Interviewer: What kind of surface does the binder cover on this target, an alpha/beta hydrolase from Sphingobacteriaceae?

The target sequence is: MNIYCIPGLGTDERLFIKLKLENADIKFINWVKPNTKDSISSYADRLIIQIDQSKPFSLLGVSLGGVIAVELSSKINPVKVFVISSVKSSKEFPFYITILKWLKVKYIISSKLLKSGKPLIEFFFGKMNPSDKHLINKMIDDADEVFTPWAAKALIDWQSKDEQIPFKNIVHIIGDKDLIFRHSKIKNCHVIKGGSHLLILNQSQSVNAILNQYLNV

The starting minibinder, 69 residues long, is: MPISAEEFVELFKKVYAVITIFYRNNPSSSSYSSDDDDDDYDDREEEEEDPKKDALVLLVIFIMIYKAR

Co-folded model of the target and the binder:
Amino acid sequence: MNIYCIPGLGTDERLFIKLKLENADIKFINWVKPNTKDSISSYADRLIIQIDQSKPFSLLGVSLGGVIAVELSSKINPVKVFVISSVKSSKEFPFYITILKWLKVKYIISSKLLKSGKPLIEFFFGKMNPSDKHLINKMIDDADEVFTPWAAKALIDWQSKDEQIPFKNIVHIIGDKDLIFRHSKIKNCHVIKGGSHLLILNQSQSVNAILNQYLNV
Amino acid sequence: MPISAEEFVELFKKVYAVITIFYRNNPSSSSYSSDDDDDDYDDREEEEEDPKKDALVLLVIFIMIYKAR
Repeated sequence: MNIYCIPGLGTDERLFIKLKLENADIKFINWVKPNTKDSISSYADRLIIQIDQSKPFSLLGVSLGGVIAVELSSKINPVKVFVISSVKSSKEFPFYITILKWLKVKYIISSKLLKSGKPLIEFFFGKMNPSDKHLINKMIDDADEVFTPWAAKALIDWQSKDEQIPFKNIVHIIGDKDLIFRHSKIKNCHVIKGGSHLLILNQSQSVNAILNQYLNV
Repeated sequence: MPISAEEFVELFKKVYAVITIFYRNNPSSSSYSSDDDDDDYDDREEEEEDPKKDALVLLVIFIMIYKAR
């Protein structure tokens, strides 16, 4: 089965280097230039061409990519949607995101502001071994300066649709130490003890075990 | 226009107060346990570190805003 992997903010396909999936052909979704007025939903439309819908496929998204995968699942017909270190509804956002929206933080988001957070990345994403830290820093350095500020703003403004995606086809995985998104706000998920926002890298064995449980059926 | 350290502390206190009031008035938004793997010994899923975590994340974001200016 084809599995289309969608990365997070400031990252690319290198985020998935530790995935070891059975019975699966891993494909990557590449970010494209956003239109300035794109919502998460309208941006997701423009990614559809990268997906071969003539064959059975699943979506796998991390962080921003999880939100994108959820939006795609209402537009195309994946077999499963894997949501990792992310949310499947805007109702699952922690309250600080609502406060950022109320304070209109989106109007001051810039590439400069996001880069100022680079020294604080271990606060947001958890401790990393040196090789994972190098990989993440490299992806952030390589990230497109137009896309990244747009995506941060669009995520804050995201409003999920009221229609339910077939939630029994959603496999949601989150760490109990994730500060960006909170397992306490999330129904029907696998919680990885000690897992941070980057559990795809630093808890990859646990993530692979859960994913393969659903792929070996 | 840089924000002083005193202004930053006052903003944090106001934001923390707002968060605390929200969680007090909307308890259904604070926690949820539905995983079949839950320990039967544990009603402590979510005690409420959420207001503290929200305030801490916002504080760090405000530090980023302060330093970026």

Designer: It covers a largely helical, hydrophobic patch that includes target F95, Y96, I99, L100, F123 and F124, with a polar edge around R182, S184 and K185. The binder's second helix lies along the patch, its first helix meets target F95 and I99, and a long loop joins the two. All structures and binding effects here come from a prediction model, so they are presumably sensible guesses rather than measurements.

Interviewer: The first trial is Y32L, in the binder's long loop. What happens?

Designer: It is predicted to bind about as well as the start. The tyrosine rests against target K187 and shares a backbone hydrogen bond with target S184. Leucine keeps neither contact, which suggests they are dispensable. The start remains the working design.

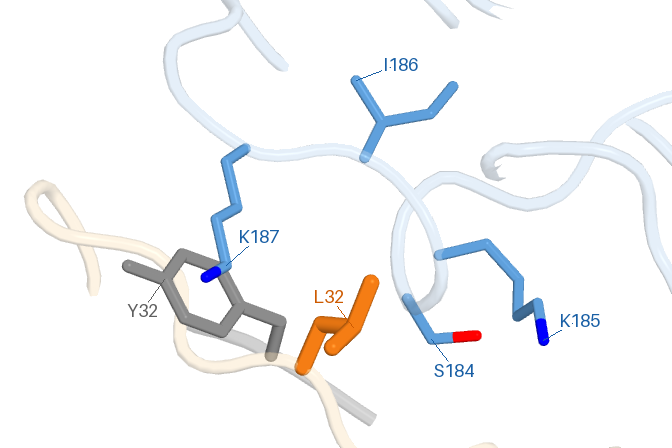
Y32L beside target S184, K185, I186 and K187, with the old side chain gray, the new one orange and target residues blue. The close-ups each come from a single predicted structure, whose polar contacts are dashed; the text goes by what most predictions agree on, which may be fewer bonds.

Interviewer: What about S34W, further along that loop?

Designer: Predicted binding is essentially unchanged. Neither serine nor the much larger tryptophan settles against the target, so the added hydrophobic surface apparently goes unused. Serine stays.

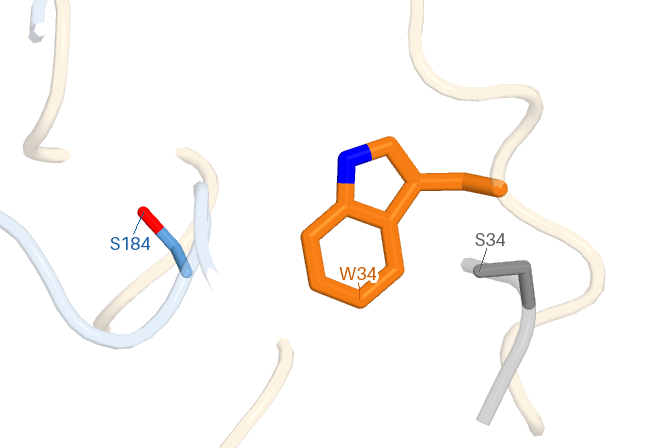
S34W near target S184, with the old binder laid onto the new pose.

Interviewer: How does V18I/I19S/F22R fare in the first helix?

Designer: It is predicted to bind worse and is dropped. Binder V18 has no lasting target contact, but I19 lies against target F95 and I99, and binder F22 also meets F95. The variant cannot be placed on the target with confidence. Putting polar and charged groups against a greasy patch is a plausible cause, though this trial cannot single out a substitution.

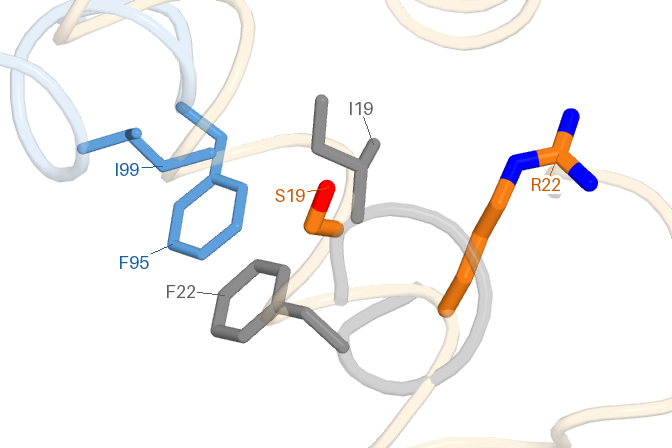
I19S and F22R by target F95 and I99, with the variant laid onto the earlier design's pose.

Interviewer: And S29V, in the loop?

Designer: It is predicted to be harmless but no improvement, so it is not kept. Serine's backbone hydrogen bond to target K185 gives way to valine packing against K185 and a backbone bond with target S184. Binder S28 and D54 gain hydrogen bonds to the target backbone, while binder V57 loses touch with target F123. Extra hydrogen bonds need not add up to a gain.

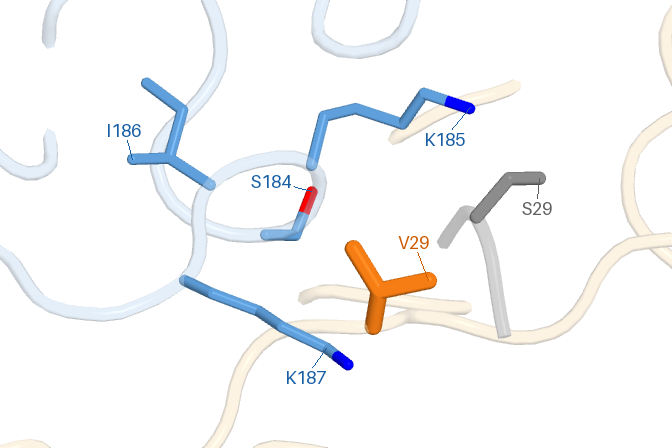
S29V near target S184, K185, I186 and K187, with the old binder laid onto the new pose.

Interviewer: What does L59V do in the second helix?

Designer: This variant is predicted to bind more tightly and becomes the working design. Neither leucine nor valine consistently touches the target, so the contacts do not explain the gain.

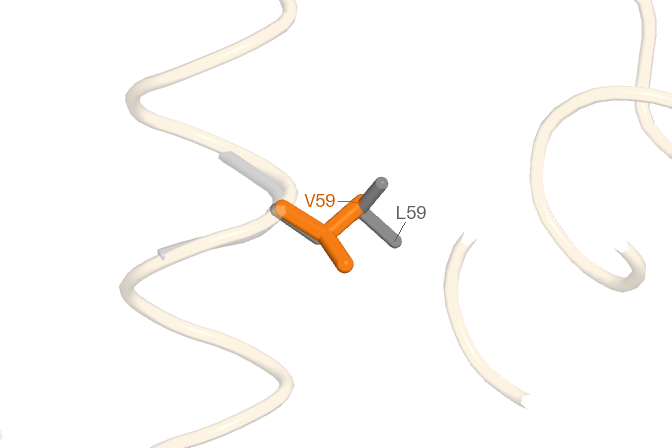
L59V, with no target residue close enough to be drawn.

Interviewer: And its neighbor, V60A?

Designer: That is predicted to bind about equally well, and it is set aside. Alanine still reaches target F123 and F124, so valine's extra bulk seems unnecessary. Elsewhere, binder V57 picks up target L179, binder M64 gains a backbone hydrogen bond to target S116, and binder Y32 leaves target K187.

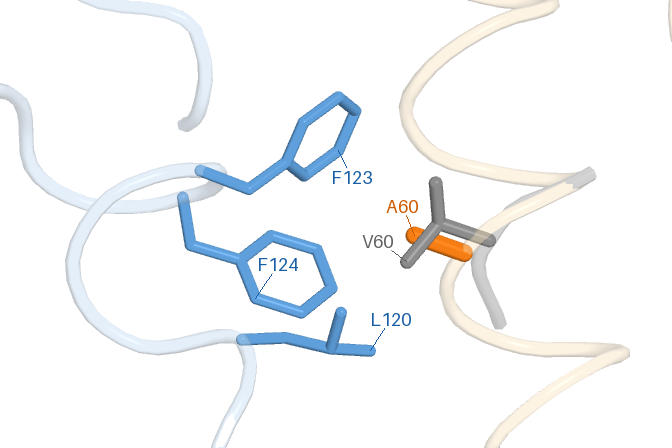
V60A beside target L120, F123 and F124.

Interviewer: What happens with E46Q/P51I/V60A, all in the second helix?

Designer: Together they are predicted to be helpful, and all three enter the working design. Binder E46 sits near the like charge of target D176, whereas neutral glutamine rests against target S184. Position 51 makes no stable target contact before or after, although removing a proline may steady the helix. A60 keeps target F123 and F124, and the shifts elsewhere match those of V60A alone. Since that substitution is neutral by itself, relief of charge repulsion or a more regular helix seems the likelier cause, but neither is isolated.

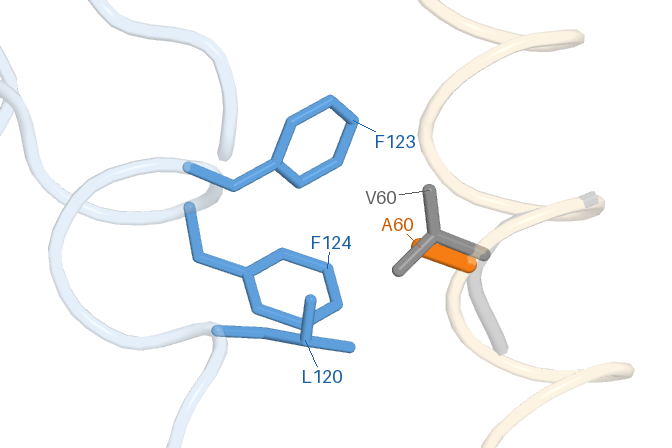
The V60A substitution of this trial, with target L120, F123 and F124.

Interviewer: How about L58Q, in the same helix?

Designer: It is predicted to bind far more weakly, so leucine stays. L58 nestles among target Y96, I99 and L100, and with glutamine no reliable bound arrangement emerges. The side chains are similar in size, so the likely problem is burying a polar amide against hydrophobic groups that cannot replace its hydrogen bonds to water.

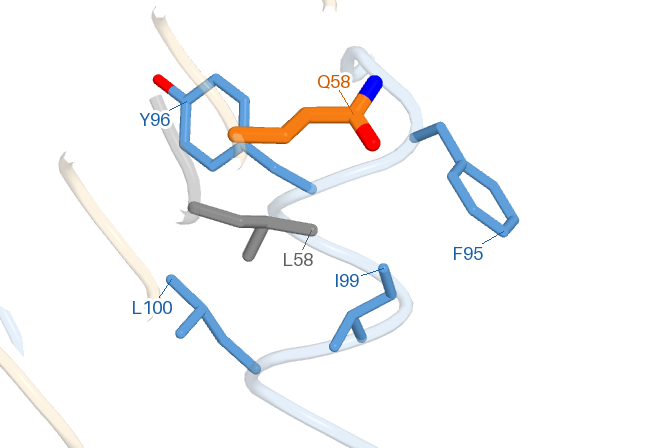
L58Q among target F95, Y96, I99 and L100.

Interviewer: What comes of A60E?

Designer: It is predicted to be harmless, with no gain, and alanine is retained. Alanine touches target F123 and F124, while glutamate lies against L120 and F123. Nearby packing reshuffles, with target F124 gaining binder V57 and losing binder I61. Since valine, alanine and glutamate all fit, this position may lie at the rim, where a charged tip can reach water.

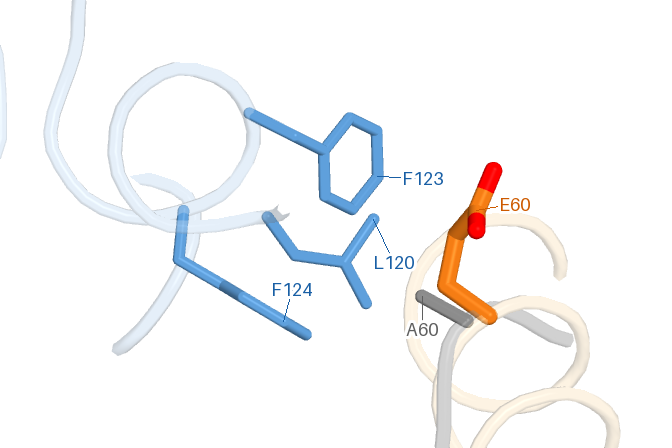
A60E next to target L120, F123 and F124.

Interviewer: D54E lengthens an acidic side chain in the second helix. What follows?

Designer: The design is predicted to bind better, and E54 is carried forward. Aspartate lies against target F95 and Y96 and forms a salt bridge with target R182. Glutamate extends the packing to target P94 and hydrogen bonds to the backbone of F95 and Y96, while binder D50 takes over the salt bridge. Binder F22 also gains target I99 and binder N26 gains target F95, although some contacts go, including binder I19 with F95. The extra methylene probably helps the carboxylate reach the backbone amides.

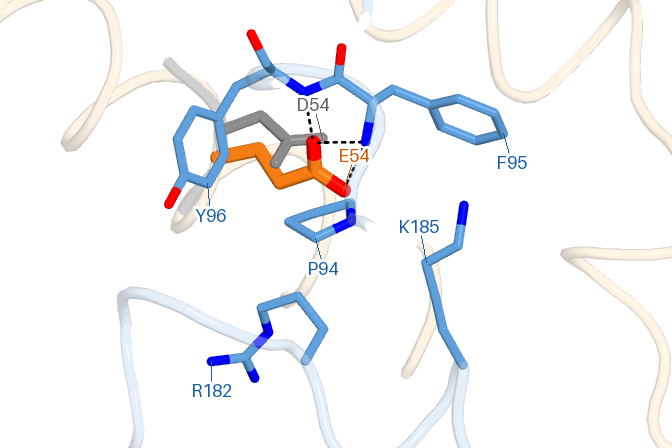
D54E with target P94, F95, Y96, R182 and K185.

Interviewer: What about K14I/F22R/R69Q, spanning the first helix and the binder's tail?

Designer: The combination is predicted to be harmful and is discarded. Positions 14 and 69 have no persistent target contact in either form. Binder F22 covers target F95 and I99, but arginine keeps only F95. That loss may contribute, though the blame cannot be divided from this trial.

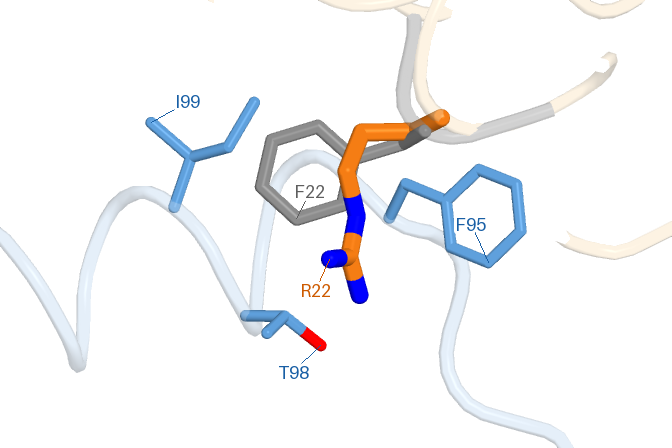
The F22R substitution of this trial, with target F95, T98 and I99.

Interviewer: And R69Q alone?

Designer: It is predicted to bind more weakly, so arginine stays. The substitution removes a positive charge from the binder's end, but neither residue holds a contact with the target, leaving the cause unclear. It could account for some of the preceding loss.

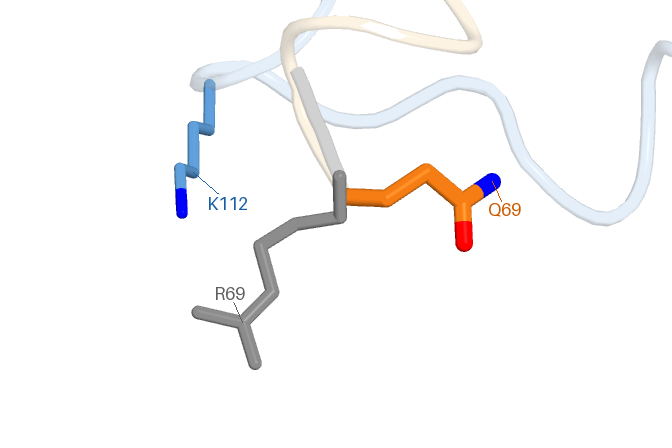
R69Q near target K112.

Interviewer: How does L11K do, in the first helix?

Designer: Worse binding is predicted, and L11 is retained. Neither side chain engages the target, so the contacts offer no explanation. Leucine might support the binder's own fold in a way that charged lysine cannot, but that is conjecture.

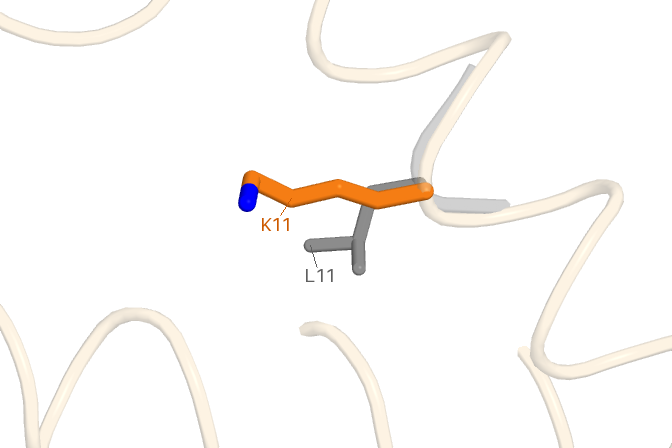
L11K, with no target residue near enough to show.

Interviewer: What does F22R do by itself?

Designer: It is predicted to bind far worse and is rejected. Arginine keeps target F95 but trades I99 for W102. The salt bridge to target R182 moves from binder D50 to E54, binder N26 loses target F95, and binder V57 loses target F124. A charged side chain appears to be a poor replacement for an aromatic ring on this hydrophobic spot. The loss is larger than with K14I/F22R/R69Q, so these effects do not simply add.

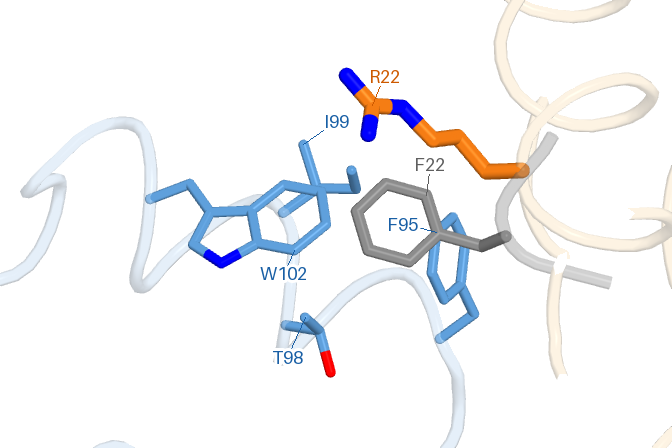
F22R beside target F95, T98, I99 and W102.

Interviewer: And I3L, near the binder's amino terminus?

Designer: The swap is predicted to make no real difference and is not adopted. The side chains are chemically alike, and neither has a regular partner on the target.

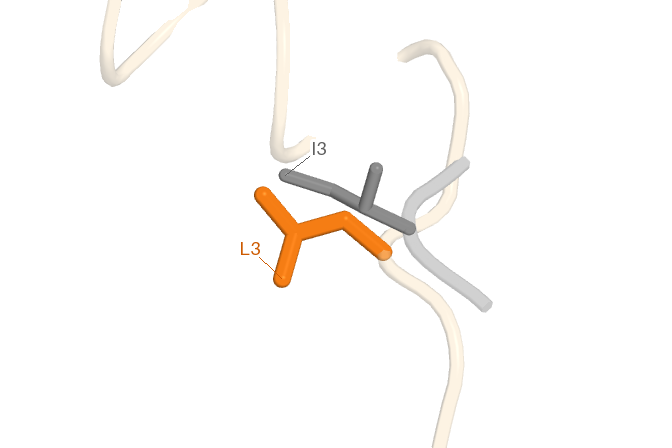
I3L, with no target residue within drawing range.

Interviewer: What happens with Y32S, in the long loop?

Designer: It is predicted to bind much as before, and the working design stands. Tyrosine now leans on target S184, and serine gives that up. As with Y32L, the ring seems to contribute little.

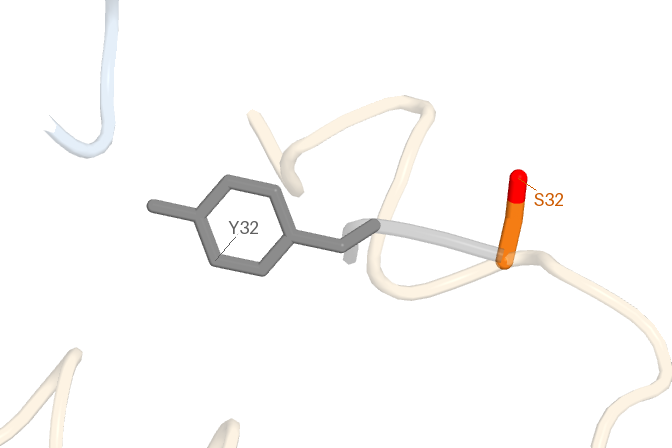
Y32S, with the old binder laid onto the new pose and no target residue close enough to be drawn.

Interviewer: Which design comes out best overall?

Designer: The one carrying E46Q/P51I/D54E/L59V/V60A. It is predicted to bind far better than the start, with a confidently modelled interface.

Its sequence is: MPISAEEFVELFKKVYAVITIFYRNNPSSSSYSSDDDDDDYDDREQEEEDIKKEALVLVAIFIMIYKAR

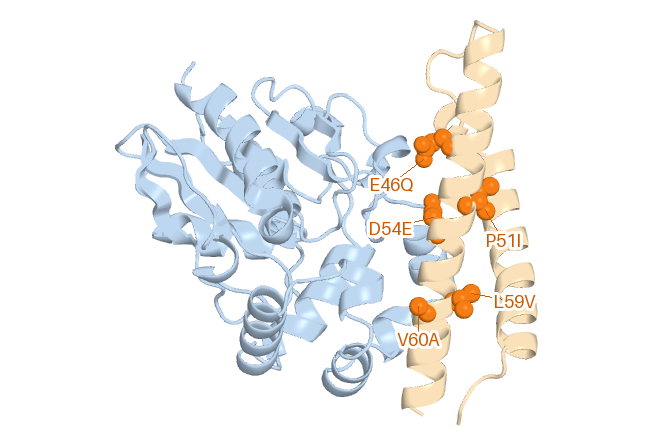
The whole final complex, with the target pale blue, the binder pale orange and the side chains that differ from the start as orange spheres.

Interviewer: So what does this target want from a binder?

Designer: The predictions favor hydrophobic side chains over its hydrophobic patch, most clearly an aromatic ring at binder 22 against target F95 and I99, and leucine at binder 58 against target Y96, I99 and L100. Binder V57, I61, F62, M64 and I65 extend that face, though no trial changes them. At the polar edge, they favor glutamate at binder 54 reaching the backbone of target F95 and Y96, with binder D50 pairing with target R182. Binder Q46 and I51 are favored as part of a group, and binder V59, L11 and R69 for reasons the contacts do not reveal.

Binder position 60 accepts small or acidic side chains, and the loop substitutions at 3, 29, 32 and 34 change little. What the predictions most disfavor is arginine at 22 or glutamine at 58, which put charge or polarity where the target offers a greasy surface.